Biochemist: The target is an endoflagellar protein from unclassified Acidobacteriota: MIVVKKINGQEIVVNCELIETIEFTPHAVMCLTTGEKLIVDETRNDLLKKIIDYKRTIHQRPEAMGWI

The starting nanobody, numbered sequentially, is: QVQLVETGGGLVQAGGSLRLSCAASGNIRAISTMGWFRQAPGKQRELVAAIDTRGTPEYADSVKGRFTISRDNTKGSVYLQMNSLKPEDTAVYYCAALVPIRPGLYNLYWGRGTQVTVSS

Computed backbone of the complex, before any changes:
């Protein structure tokens, strides 16, 4: 799970397994496997860091707390 | 919408105890997991403890055995008992709540935080 900020200011928690693609035009648009699109107020570097950090955490400690 | 208000922060000497409380209002029946985060100056906000609707707790390694999280689902309240406090526990403590949108998606709500300062 990662925390992202939507363009309207609302923070949401997203299961990374639902993320299919991310487009930057120039704002980040997360396309979910459900077909839903989320416009997020995150820079490219911040969003990729969150995803990479999450994937490193679950690789090393699969039982780790999944909230963030 | 959910609003969260923390109480119980303050100044305490090392080895002391504090009990934090968080009251939720608004759509409290929709809340799933609740938790406590903290942020020290110059550091990123980090998870301290979380508790699901069944009362199952999870703790950061740095607080295991010293902190205890509990909740009252009827009141929409969550509590953090902090024992054996250390100067490194000094931070602003934030209450947080998740409201499900659909599987794998949650709205995240924060309180405004309460300062905890542990002096040596």
């Amino acid at each position: 799970m990662i925390v992202v900020k939507k363009i309207n200011g609302q923070e949401i928690v997203v299961n990374c397994e639902l993320i299919e693609t991310i487009e930057f035009t120039p704002h980040a648009v997360m396309c979910l496997t459900t077909g839903e699109k989320l416009i997020v107020d995150e820079t490219r570097n911040d969003l990729l860091k969150k995803i990479i950090d999450y994937k490193r955490t679950i690789h090393q400690r699969p039982e780790a707390m999944g909230w963030i | 919408q959910v609003q969260l208000v923390e109480t119980g922060g303050g100044l305490v000497q090392a080895g002391g105890s504090l009990r934090l409380s968080c009251a939720a209002s608004g759509n409290i029946r929709a809340i799933s997991t609740m938790g406590w985060f903290r942020q020290a100056p110059g550091k990123q906000r980090e998870l301290v403890a979380a508790i699901d609707t069944r009362g199952t707790p999870e703790y950061a390694d740095s607080v295991k055995g010293r902190f205890t999280i509990s909740r009252d689902n009827t009141k929409g309240s969550v509590y953090l008992q902090m024992n054996s406090l250390k100067p490194e526990d000094t931070a602003v403590y934030y209450c947080a709540a998740l409201v499900p949108i659909r599987p794998g998606l949650y709205n995240l709500y924060w309180g405004r935080g309460t300062q905890v300062t542990v002096s040596s």

Structural biologist: All structures and binding effects here are model predictions, so experiments might show something different.

Biochemist: Assume T53S is introduced into the nanobody. Is binding predicted to drop?

Structural biologist: No, it's predicted to stay level. Neither threonine nor serine at this CDR2 position makes steady contact with the target, so the methyl group seems dispensable. The starting design remains the current lead.

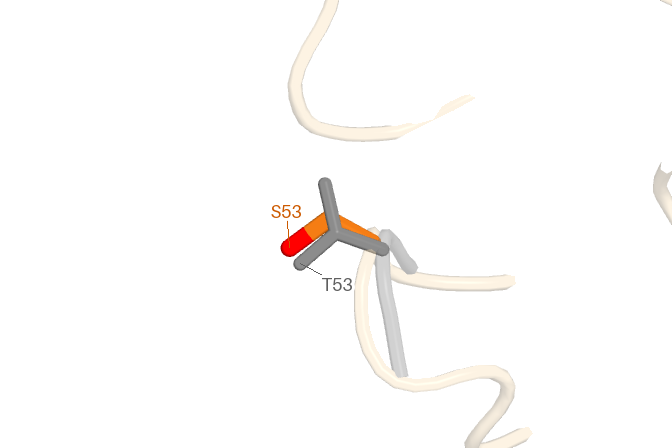
T53S, with no target residue near enough to draw; close-ups show the old side chain in gray, the new in orange and target residues in blue. Each close-up shows one of several predicted models, with close polar atoms joined by dashes; only those that persist from model to model count as bonds in the text.

Biochemist: Is the R102S variant a stronger binder?

Structural biologist: Yes, it's predicted to be stronger. In CDR3, a salt bridge to target E36 becomes a hydrogen bond, and binder L105 gains contact with target L38. The shorter side chain may let the loop settle closer. R102S joins the current lead.

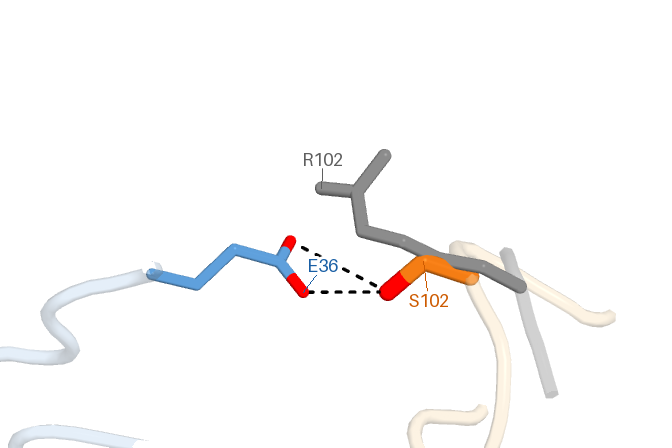
R102S beside target E36.

Biochemist: Is Y106H something I'd regret ordering?

Structural biologist: Probably; predicted binding gets far worse. This CDR3 tyrosine rests against target M1 and V13 and pairs its backbone with V13. Histidine yields no reliable pose, perhaps because a smaller, more polar ring suits those hydrophobic neighbors poorly.

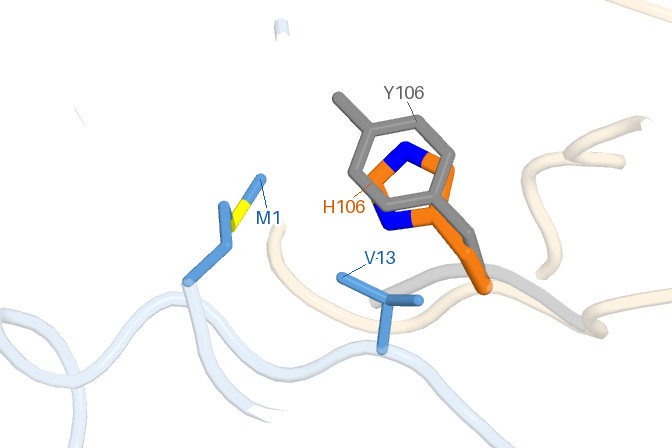
Y106H overlaid on the earlier pose, with target M1 and V13.

Biochemist: Would an L108K variant lose its grip?

Structural biologist: Yes, its predicted grip loosens sharply. The CDR3 leucine touches target V3, E11, V13 and W67, and its backbone hydrogen-bonds to Q10 and E11. With lysine, the complex can't be placed confidently. Despite the nearby glutamate, this mostly greasy site probably disfavors a charge.

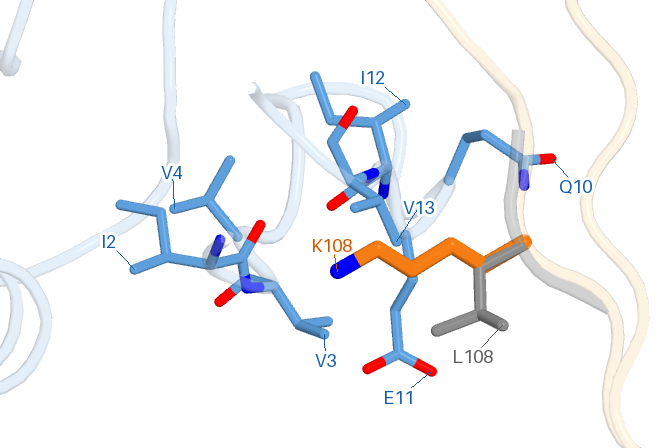
L108K overlaid on the earlier pose, with target V3, Q10, E11 and V13 among its neighbors.

Biochemist: Assume we introduce G104V. Is binding predicted to drop?

Structural biologist: Yes, steeply. This CDR3 glycine makes a backbone hydrogen bond with target N15, and valine leaves no dependable binding arrangement. The loop may need a conformation or a close approach that only glycine readily allows.

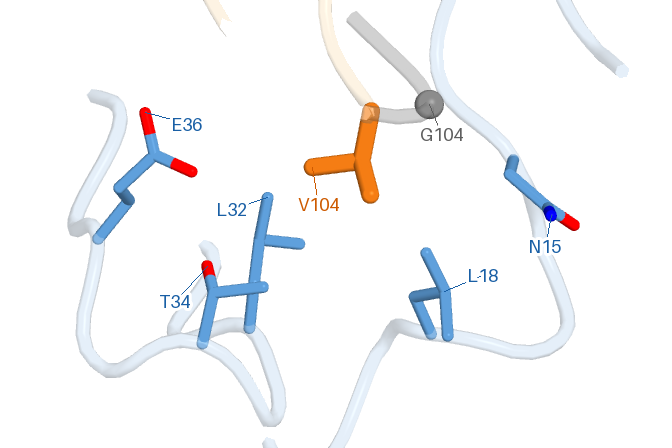
G104V near target N15, L18, L32, T34 and E36.

Biochemist: Does S102Y make a stronger binder?

Structural biologist: No, it's predicted to be far weaker. Serine hydrogen-bonds to target E36, while tyrosine gives no trustworthy pose despite also carrying a hydroxyl. Since long, flexible arginine could be accommodated here, I suspect the rigid ring is the difficulty.

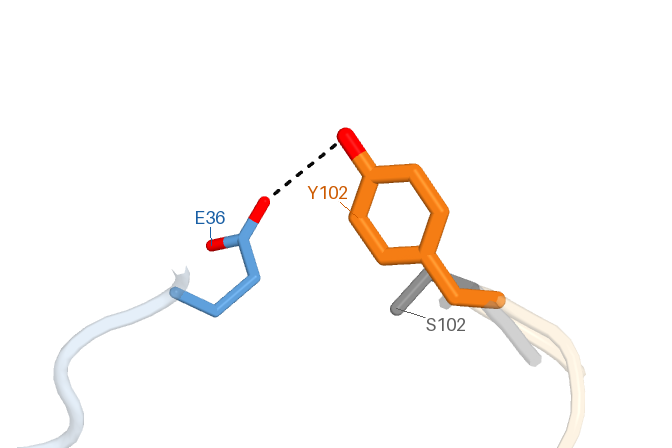
S102Y beside target E36.

Biochemist: Would I regret ordering L108I?

Structural biologist: No, it improves predicted binding. Isoleucine still touches target E11 and V13, but gives up V3, W67 and the backbone hydrogen bonds, and binder N107 leaves target Q10. Meanwhile, binder R45 gains a salt bridge with target E11, and binder E58 reaches target A64. Branching nearer the backbone may shift the fit favorably while keeping the site hydrophobic. The current lead is now R102S/L108I.

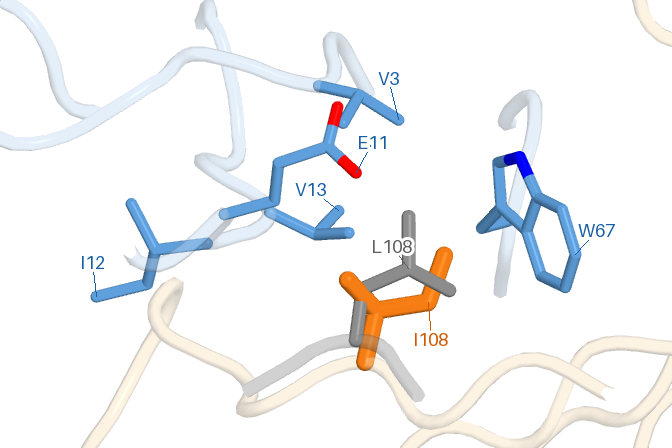
L108I among target V3, E11, I12, V13 and W67.

Biochemist: If Y106R is made, does the nanobody lose grip?

Structural biologist: Yes, a large loss is predicted. Tyrosine's fit against target M1 and V13 gives way to an uncertain pose. Taken with histidine, this suggests the site prefers a large, uncharged aromatic side chain.

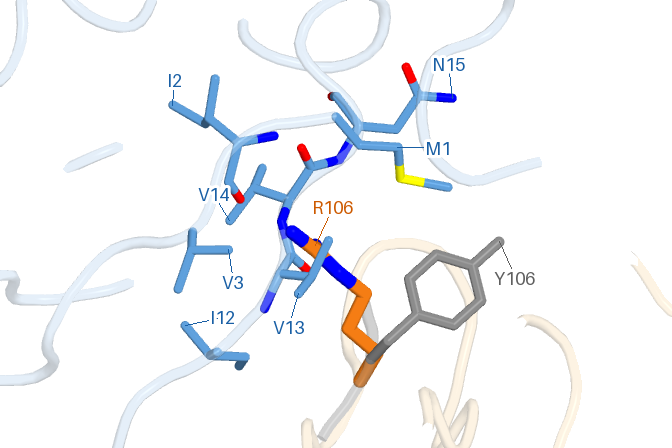
Y106R overlaid on the earlier pose, with target residues including M1 and V13.

Biochemist: Suppose L105V goes in. Is binding predicted to fall?

Structural biologist: No, it's predicted to rise. Leucine at this CDR3 position touches target V14, L32 and L38, whereas valine keeps only L38. The contacts don't explain the gain, though a compact side chain might seat the loop more easily. The current lead becomes R102S/L105V/L108I.

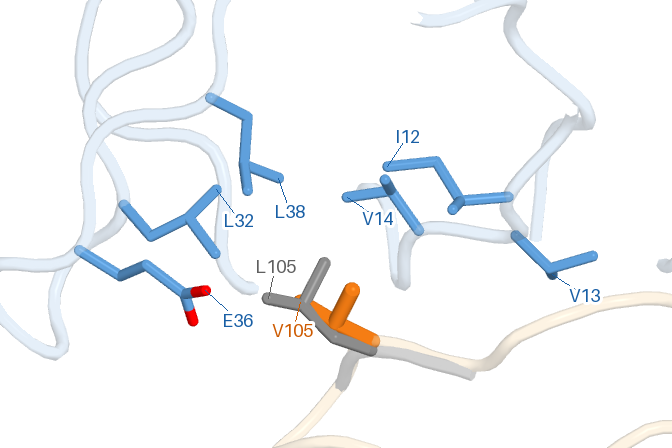
L105V near target V14, L32 and L38.

Biochemist: Is the L98F variant a stronger binder?

Structural biologist: No, it's predicted to bind far more weakly. Like leucine, phenylalanine in this CDR3 position lies against target V13 and W67. Binder I108 gains a backbone hydrogen bond with target E11, but binder T33 loses target W67 and the R45 salt bridge breaks. The ring may push the partners out of alignment.

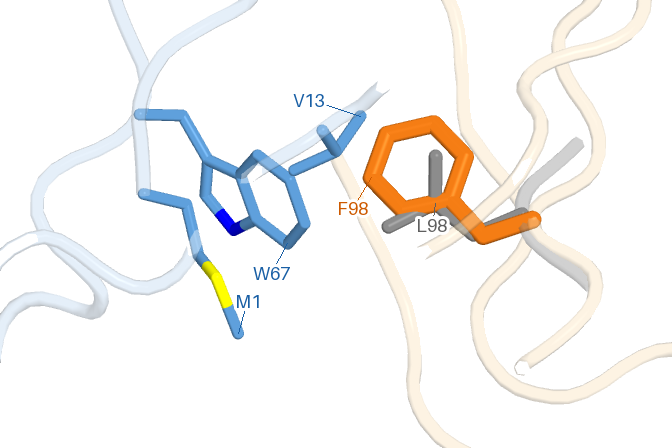
L98F with target M1, V13 and W67.

Biochemist: And L98W, would I regret ordering that?

Structural biologist: Probably; predicted binding gets worse. Tryptophan also keeps target V13 and W67, but framework F37 loses its contact with W67. Both aromatics seem to disturb the packing around that target residue, although the contacts don't reveal why the larger one costs less.

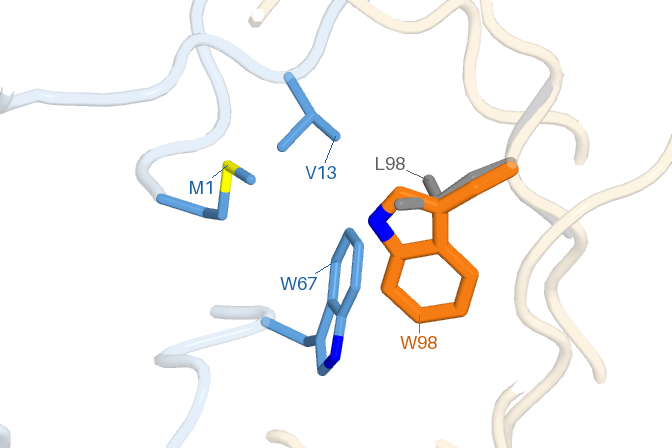
L98W with target M1, V13 and W67.

Biochemist: Would G35D loosen the nanobody's hold?

Structural biologist: Yes, greatly, by prediction. This CDR1 position only grazes target W67 with either residue, yet binder E58 loses both its packing against target M65 and its hydrogen bond to that backbone. A carboxylate beside the hydrophobic ring may be costly to bury and unsettle its surroundings.

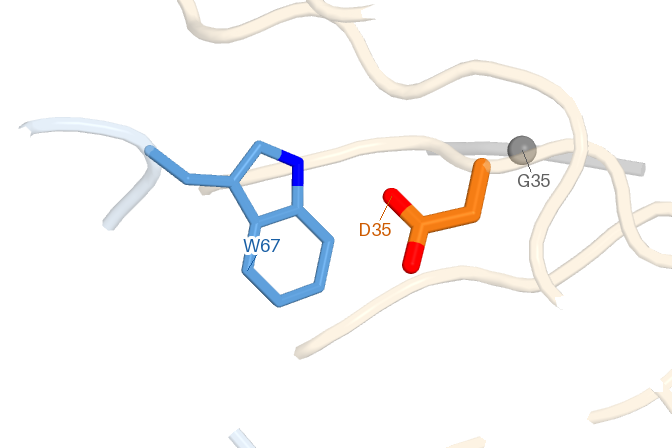
G35D beside target W67.

Biochemist: Assume A50R is introduced. Is binding predicted to drop?

Structural biologist: Yes, heavily. The CDR2 alanine sits against target W67, while arginine merely brushes M65, G66 and W67. Binder I108 gains contact with target I12 and a backbone bond to E11, but the R45 salt bridge goes, and binder E58 loses target A64 and its hydrogen bond to M65. A long, charged side chain probably displaces this stretch of the target.

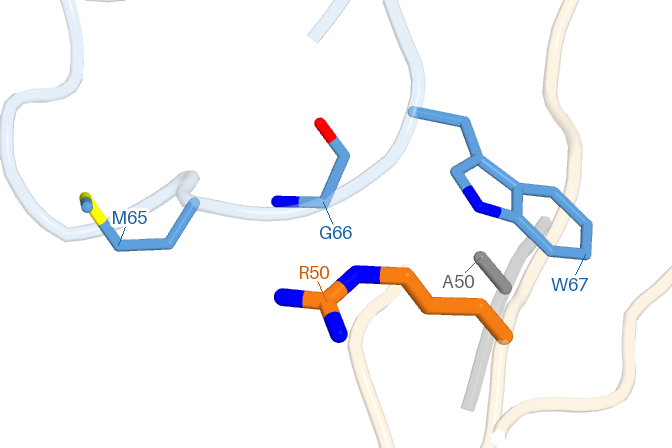
A50R near target M65, G66 and W67.

Biochemist: Is the A50F variant a stronger binder?

Structural biologist: No, it's predicted to be weaker. Phenylalanine keeps contact with target W67, but binder E58 loses target A64, and binder Y59 loses its backbone hydrogen bond to target R61. Even uncharged bulk seems to crowd this spot.

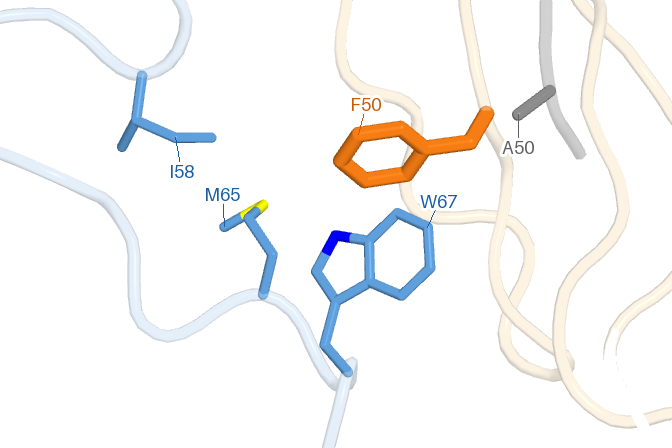
A50F near target I58, M65 and W67.

Biochemist: Is Y59F an order I'd regret?

Structural biologist: Not really; predicted binding is about unchanged. This CDR2 residue bonds to target R61 through its backbone, which phenylalanine does equally well, so the hydroxyl appears unnecessary. The current lead keeps tyrosine.

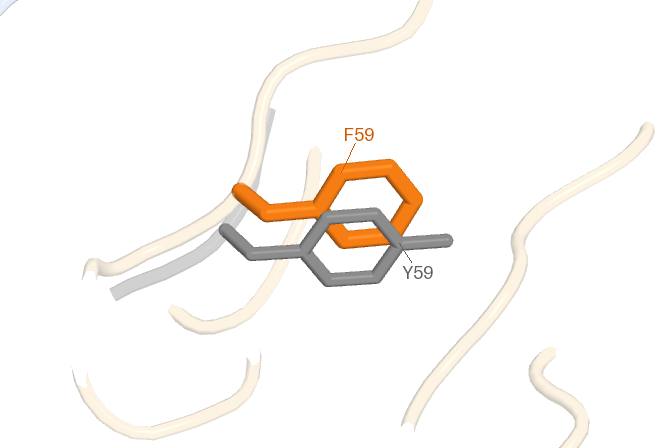
Y59F, with no target residue near enough to draw.

Biochemist: Would the E58W variant lose grip?

Structural biologist: Yes, its predicted grip loosens. The CDR2 glutamate lies against target A64 and M65 and hydrogen-bonds to the M65 backbone. Tryptophan retains only A64, and its extra surface apparently can't replace that polar anchor.

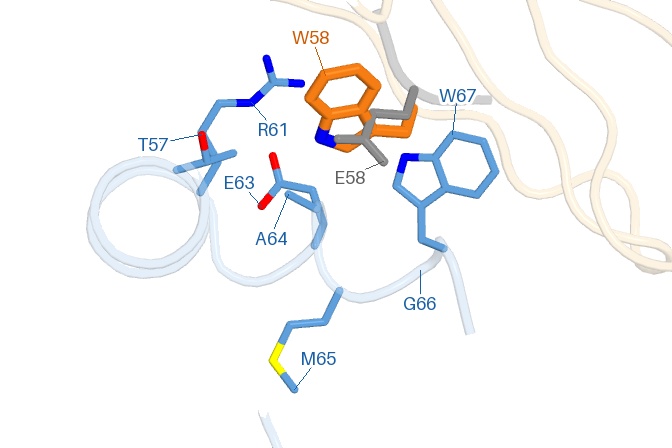
E58W among target residues including A64, M65 and W67.

Biochemist: Which design comes out best overall?

Structural biologist: R102S/L105V/L108I, which is predicted to bind far better than the start, with moderate confidence in its modelled interface. Its sequence is: QVQLVETGGGLVQAGGSLRLSCAASGNIRAISTMGWFRQAPGKQRELVAAIDTRGTPEYADSVKGRFTISRDNTKGSVYLQMNSLKPEDTAVYYCAALVPISPGVYNIYWGRGTQVTVSS

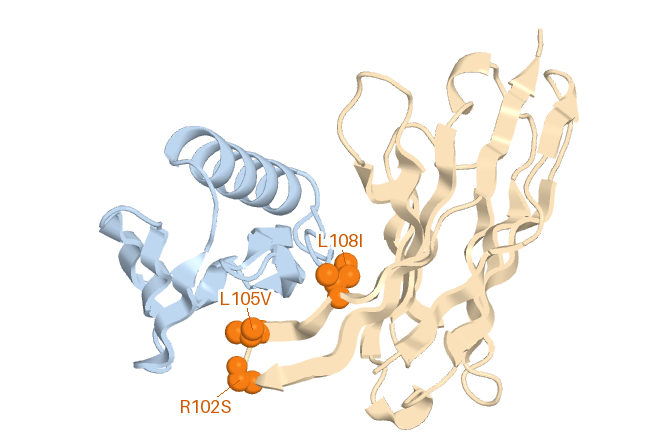
The final complex, with the target pale blue, the binder pale orange and the changed side chains as orange spheres.

Biochemist: What does this target want from a binder?

Structural biologist: The predictions favor CDR3 running alongside the target's strand around V13, with backbone bonds from binder G104 and Y106 to target N15 and V13. They prefer glycine at 104, tyrosine at 106, a small polar serine at 102 facing target E36, and the branched hydrophobics valine at 105 and isoleucine at 108.

Target W67 is the other anchor, cradled by binder T33, F37, L47, A50 and L98. The predictions favor keeping 35 and 50 small and 98 aliphatic. Around the edges, binder E58 holds the target's M65 backbone, while binder R45 and W110 engage target E11. They disfavor added bulk or charge around target W67, positive charge at binder 106 or 108, and a bulky ring at 102.